The target was holo-[acyl-carrier-protein] synthase from Eubacteriales.

Target sequence: MLYTGIDLTEIDRIRRAARNPRFVTRVFSAEEQAYFAGQKDPFPSMAACFAAKEAFSKALGTGVRGFKLAEVSVVHDAFGAPRLRLSGAAAQRAEERGILELSLSLTHTDALAAAVVVAIGRPGLQEGV

Starting minibinder sequence: GKESEISIINFSDEFFKKLFEGSEDKEQIKKFIKQLKELVKIIPSEELEELLNRLEKKLKEFQ

Modelled complex:
Amino acid sequence: MLYTGIDLTEIDRIRRAARNPRFVTRVFSAEEQAYFAGQKDPFPSMAACFAAKEAFSKALGTGVRGFKLAEVSVVHDAFGAPRLRLSGAAAQRAEERGILELSLSLTHTDALAAAVVVAIGRPGLQEGV
Amino acid sequence: GKESEISIINFSDEFFKKLFEGSEDKEQIKKFIKQLKELVKIIPSEELEELLNRLEKKLKEFQ
């Protein structure tokens, strides 16, 4: 079974929201926050990570209900390629959906960040919501 | 549970193979291609364009 989600996020929206530090600590994992701290201008990366969480939520058909956005974490491998790492309730929702494989692609312009999530799951899946 | 290990594959050749092994996914793949075409119009990206081209090529091979 195939699941797909796409999200577009305005970088300026994230820049404004991040003026409140509680937004950053609530939305992003510690690993993501450490990644942003190493960047001169973190807002394109923040917007891309936010878009990835929304795209994941859309792919599973749950919206953002039932898990925290920080539980869907964007991580990077040794070559800089982005990946999703799931924890807590987000991992549980994916397991209930029978998700076997996830793929993530990220890109941005000066104004917009985009994320594409594709998931492959087992046949005969029951909906959780 | 502790089963939080979902592998993330950045559109590898193995991922494409698994994606097309299920014949029931052809209509979902077509829907995804349509969504990607709209996205690429808004944000041109070499990665997304390559993905789109690979999906279209592979879909034709199943006809």

All structures and binding outcomes were computed from models, and none was measured.

The replacement F32L was predicted to improve binding. The starting design had no reliable pose, whereas the variant docked with Leu32, in the binder's second helix, against target Thr4 and Val118. A smaller aliphatic side chain may have fitted this strand surface more readily than a ring. This design became the incumbent.

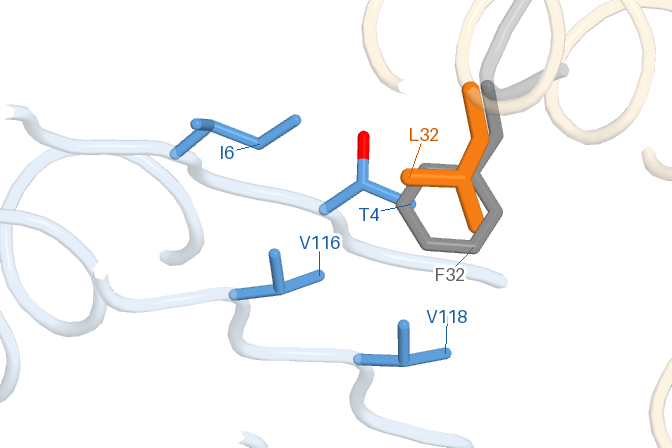
F32L near target Thr4, Ile6, Val116 and Val118, with the old side chain in gray, the new one in orange and target residues in blue. Dashes in these pictures mark polar contacts in a single prediction; the text counts only contacts that most of the models share.

I8T/L19F/Q35V was computed to be strongly unfavorable and was discarded. In the incumbent, Ile8 of the binder's strand had rested on target Ala81 and Pro82, Leu19 of the first helix on target Leu2 and Ile120, and Gln35 of the second helix on target Ile6. The variant could not be placed reliably, and no single replacement could be blamed.

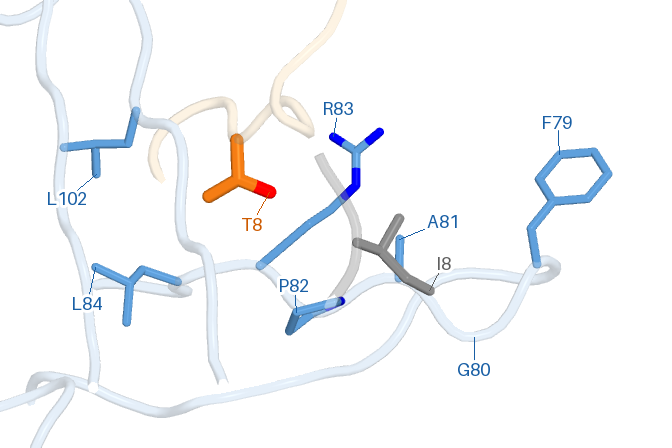
I8T, laid onto the earlier pose, near target Ala81, Pro82 and Arg83.

The design carrying E5Y/N10W/L19W was predicted to impair binding and was not kept. Binder Glu5 had hydrogen-bonded to target His108, and binder Asn10 had only grazed target Arg83, but the variant had no dependable pose. As in the previous design, an aromatic ring replaced binder Leu19, so crowding at target Leu2 and Ile120 was one possible cause.

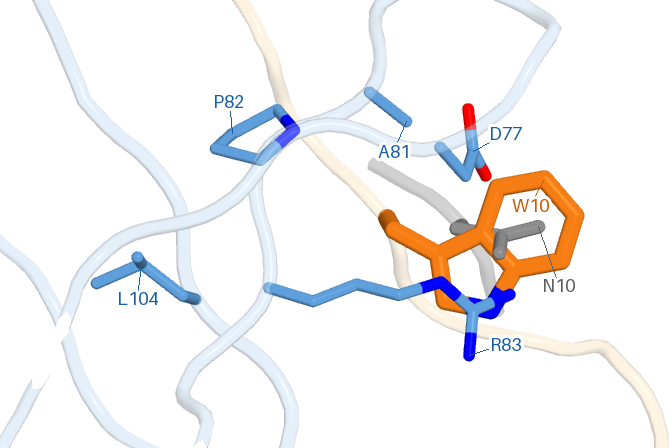
N10W, laid onto the earlier pose, near target Pro82, Arg83 and Leu104.

E3Y/L39T/S45N was predicted to destabilize the complex, leaving the incumbent unchanged. Binder loop residues Glu3 and Ser45 had made marginal contacts, while Leu39 of the second helix had packed against target Leu8 and Ala114. Placing a short, polar threonine on that nonpolar patch plausibly contributed to the loss of a defined pose.

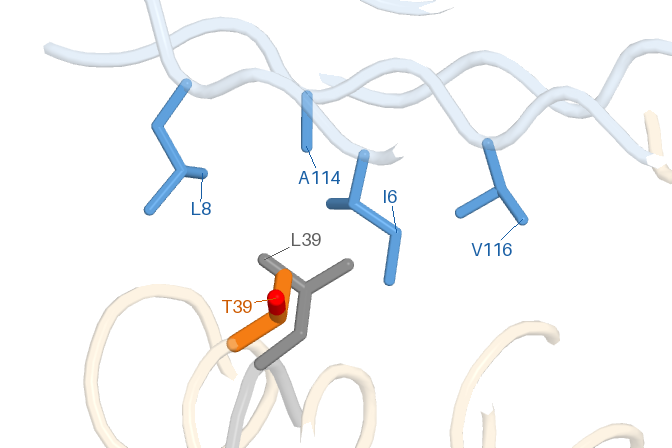
L39T near target Ile6, Leu8, Ala114 and Val116.

An unfavorable result was computed for F15R/K18R/I29T, which was rejected. Binder Phe15 had covered target Glu101, Ser103, Val118 and Ile120, binder Lys18 had formed a salt bridge with that glutamate, and binder Ile29 had met target Leu2. Arginine could in principle preserve the salt bridge, so the two lost hydrophobic side chains were likelier reasons for the variant's uncertain placement.

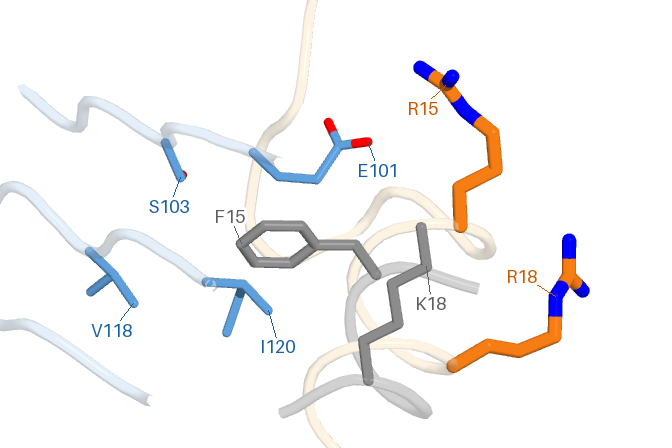
F15R and K18R near target Glu101, Ser103, Val118 and Ile120.

L36T alone was predicted to impair binding and was dropped. Leu36, in the binder's second helix, had packed against target Val116, and with threonine no convincing pose remained. The site apparently needed the reach or the nonpolar character of leucine.

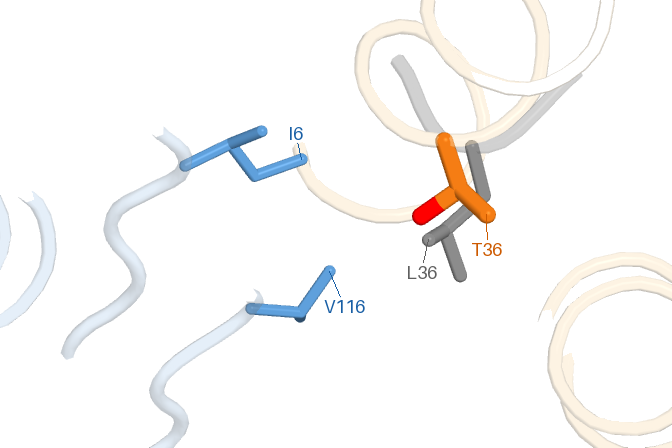
L36T near target Ile6 and Val116.

E5K/D25N was computed to be favorable and gave a new incumbent. In the binder's strand, Lys5 made a backbone-to-backbone hydrogen bond with target His108 in place of the bonds made by Glu5. In the second helix, Asn25 still lay against target Leu2 but lacked the aspartate's hydrogen bond to its backbone. Better strand pairing, or the removal of negative charge, may have outweighed that loss.

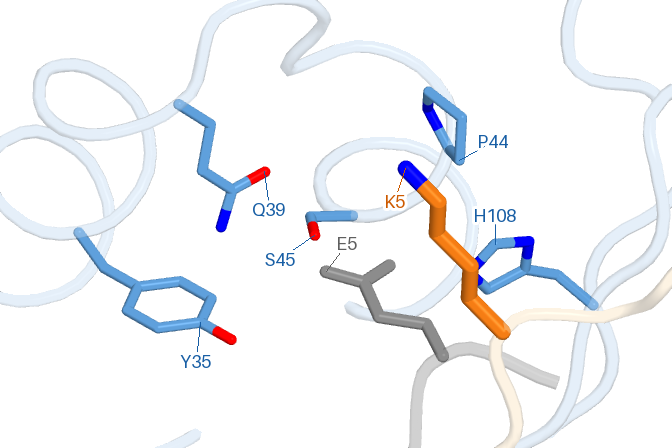
E5K near target His108, Tyr35 and Gln39.

S4E/I8S was predicted to destabilize the complex and was set aside. Binder Glu4 lost the faint contacts of Ser4 with target Thr107 through Thr109. However, binder Ser8 packed on target Pro82 and paired with the backbone of target Leu106, both of which Ile8 had only brushed, and binder Ser7 gained contact with target Thr107. The contacts did not account for the outcome.

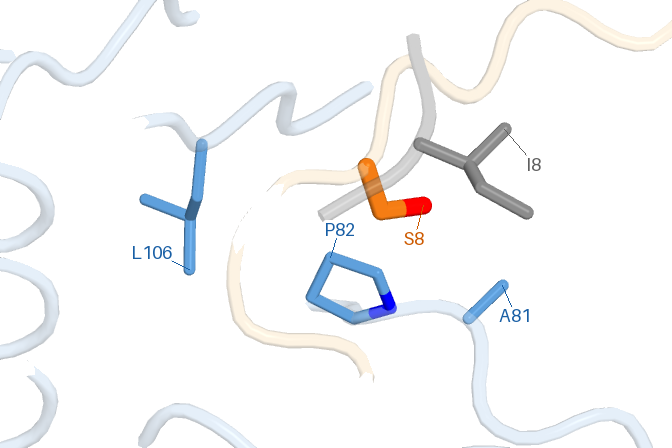
I8S near target Ala81, Pro82 and Leu106.

Binding was predicted to improve with I6G/I9S/N10S, and all three replacements were carried forward. Binder Gly6 traded the isoleucine's packing for backbone hydrogen bonds to target Thr107 and His108, while binder Ser9 settled against target Ser105. Binder Ser10 kept the asparagine's bond to the backbone of target Pro82 and added backbone pairing with target Leu104. Binder Ile8 and Phe11 also gained packing. Together, the smaller residues appeared to let the binder's strand lie closer along the edge of the target's sheet.

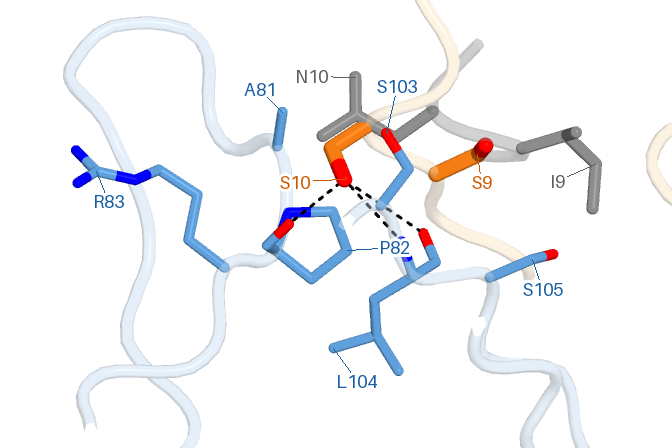
N10S and I9S near target Pro82, Ser103, Leu104 and Ser105.

S4E/I8S/Q28T was predicted to stabilize the complex and became the incumbent. Binder Glu4 hydrogen-bonded to target Thr107, as Ser4 now did in the preceding incumbent, and binder Ser8 retained backbone pairing with target Leu106. Binder Thr28, like Gln28, rested on target Leu2. Elsewhere, binder Lys18 gained contact with target Ile120 and binder Ile43 with target Ala113 and Ala114, although binder Leu32 left target Val118. Because S4E/I8S had been unfavorable earlier, the difference could have come from Q28T or from the remodeled strand.

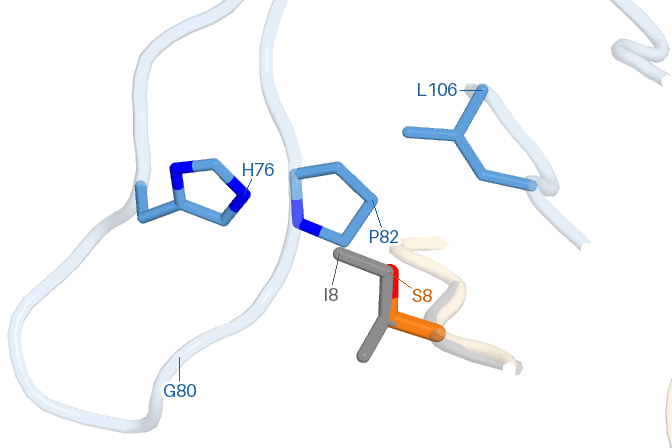
I8S near target Gly80, Pro82 and Leu106.

The computed effect of E3K/S7A was favorable, and both replacements were retained. Binder Lys3 remained at the fringe of the interface, where a positive charge may have suited target Asp110 better than glutamate had. Binder Ala7 packed on target Thr107 as serine had, and binder Ser9 gained a hydrogen bond to target Ser105.

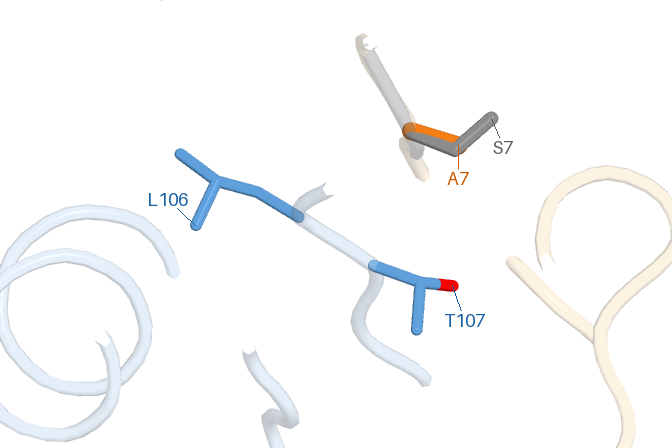
S7A near target Leu106 and Thr107.

Q35R was predicted to leave binding essentially unchanged, and the incumbent stood. Both side chains at this binder position lay against target Ile6, probably through their methylene groups, so the added charge brought no evident benefit.

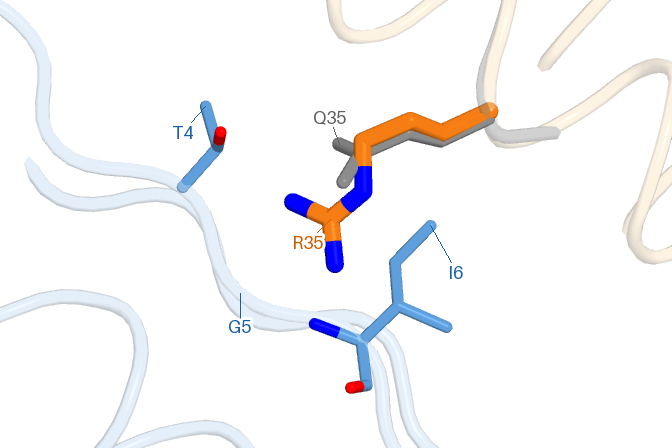
Q35R near target Thr4, Gly5 and Ile6.

G1Y/A7I was predicted to impair binding severely and was rejected. The backbone of binder Gly1 had hydrogen-bonded to target Asp110, whereas Tyr1 made no lasting contact. Binder Ile7 still touched target Thr107, but binder Glu4 lost its bond to that residue and binder Lys5 its pairing with target His108. Added bulk at either position may have pried the start of the strand away.

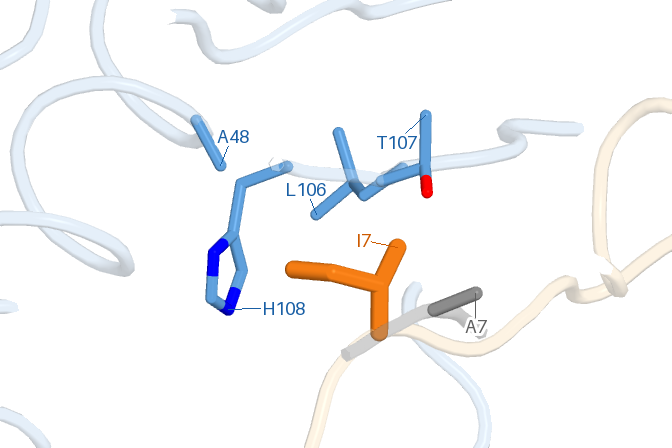
A7I near target Leu106, Thr107 and His108.

A large destabilization of the complex was predicted for K2R/L32E/L51Y, which had no reliable pose and was discarded. Binder Lys2 had been peripheral, but binder Leu32 had packed on target Thr4 and Ile6, and Leu51 of the third helix on target Val116. Burying a carboxylate and accommodating a larger ring on this mostly nonpolar face could each have been costly.

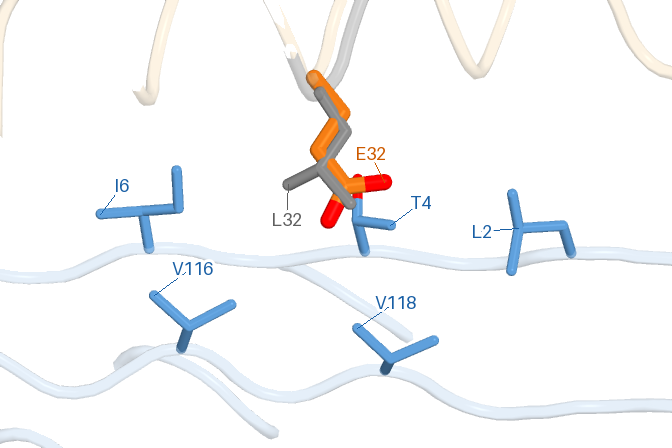
L32E near target Thr4, Ile6, Val116 and Val118.

N25D/I43M was computed to be unfavorable and was not adopted. Binder Asp25 restored the hydrogen bond to the backbone of target Leu2, while Met43, in a binder loop, left target Leu8 and reached target Thr107 and His108. Binder Ser9 and Ser10 each lost a hydrogen bond, and binder Phe15 lost contact with target Glu101. The restored bond evidently did not compensate for the other changes.

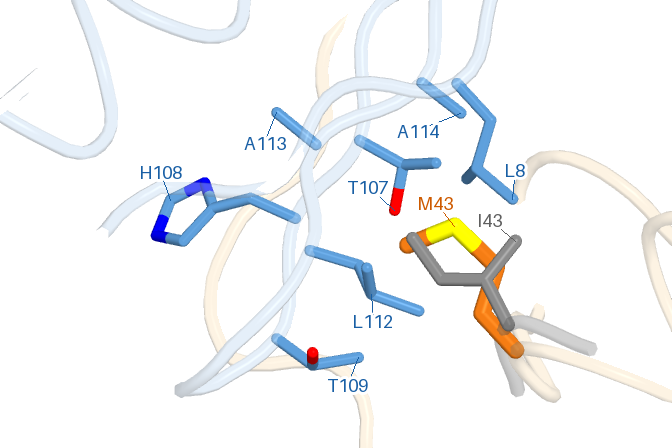
I43M near target Leu8, Thr107, His108 and Ala114.

E47L/K58G, both in the binder's third helix, was predicted to improve binding and was carried forward. Leu47 only skimmed target Ser105 and Leu106, as glutamate had, and neither Lys58 nor Gly58 engaged the target consistently. Binder Ser10 even lost its backbone bond to target Ser103, so the contacts left the gain unexplained.

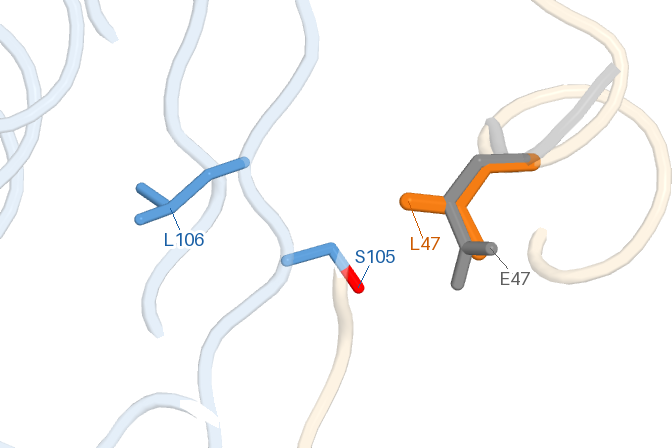
E47L near target Ser105 and Leu106.

I43L was computed to be roughly neutral and did not displace the incumbent. Binder Leu43 kept the isoleucine's contacts with target Leu8, Thr109, Leu112, Ala113 and Ala114 and added Thr107, while binder Gln35 and Ser45 each lost packing. The site seemed to accept either branched side chain.

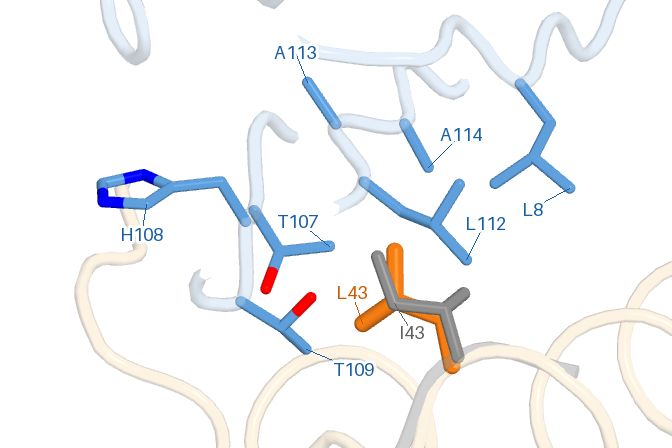
I43L near target Leu8, Thr109, Leu112, Ala113 and Ala114.

L39F/L48I/L51K was predicted to destabilize the complex markedly and was dropped. Binder Phe39 shifted from target Leu8 toward Thr107 and Val116, binder Ile48 lost the leucine's packing on target Thr107, and binder Lys51 no longer held target Val116. Binder Ser10 and Phe11 also lost packing, suggesting that the disturbance spread beyond the helices.

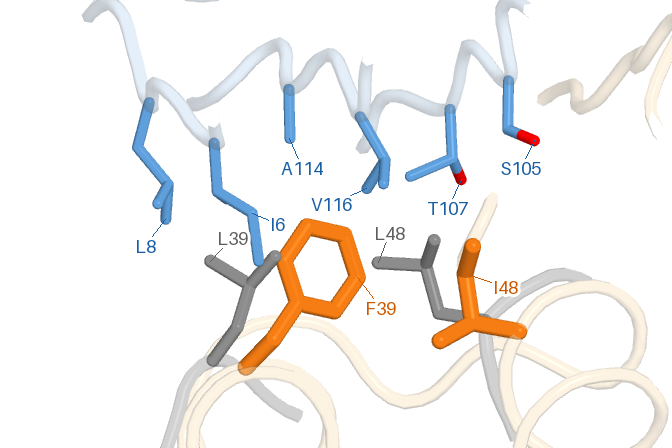
L39F and L48I near target Ile6, Leu8, Thr107, Ala114 and Val116.

S10H/I29A was computed to be highly unfavorable and was not kept. Binder His10 retained backbone pairing with target Leu104 but exchanged the serine's bonds to the backbones of target Pro82 and Leu104 for a bond to Arg83. Binder Ala29 scarcely reached target Leu2, and binder Phe11, Leu39 and Leu51 each lost a contact. Either the bulkier loop residue or the shortened hydrophobic side chain may have unsettled the fit.

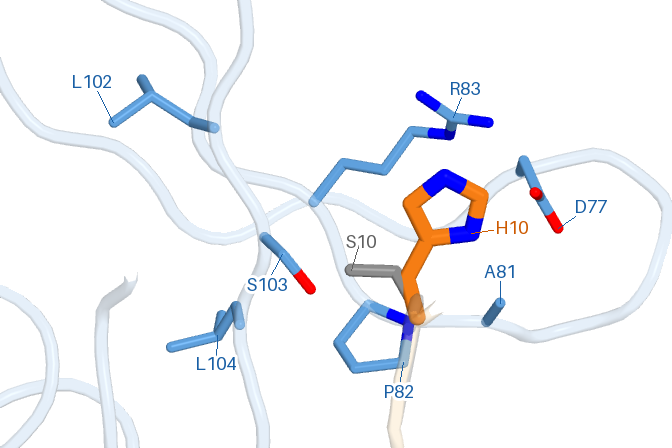
S10H near target Pro82, Arg83, Ser103 and Leu104.

The best design overall combined E3K/S4E/E5K/I6G/S7A/I8S/I9S/N10S/D25N/Q28T/F32L/E47L/K58G. It had a confidently modeled interface and was predicted to bind far better than the starting design.

Final sequence: GKKEKGASSSFSDEFFKKLFEGSENKETIKKLIKQLKELVKIIPSELLEELLNRLEKGLKEFQ

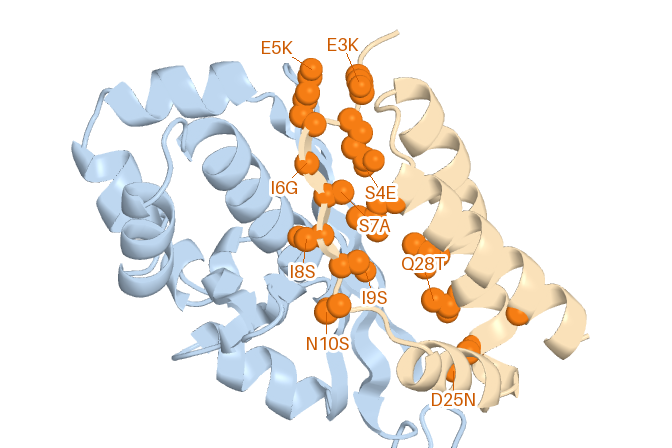
The whole final complex, with the target in pale blue, the binder in pale orange and side chains that differ from the start as orange spheres.

The predictions favored a binder that paired its backbone with target Leu104, Leu106 and His108, using small residues at binder positions 6 through 10. Serines at binder positions 9 and 10 added hydrogen bonds to target Ser105 and the Pro82 backbone. They also favored hydrophobic cover of the adjoining sheet: binder Phe11 and Phe15 over target Val118, Leu19 and Ile29 at target Leu2, Leu32 and Leu36 at target Ile6, Leu39 and isoleucine or leucine at position 43 by target Leu8, Leu48 on target Thr107, and Leu51 on target Val116. Binder Lys18 supplied a salt bridge to target Glu101, while position 35 tolerated glutamine or arginine.

The predictions disfavored designs with bulky residues at binder positions 1, 7 or 10, aromatic rings at 19, 32, 39 or 51, or polar, charged or shortened side chains in place of the hydrophobic contacts. Among these, only Phe32 and Thr36 were assessed by single replacements, so the other preferences remained inferences from combined changes.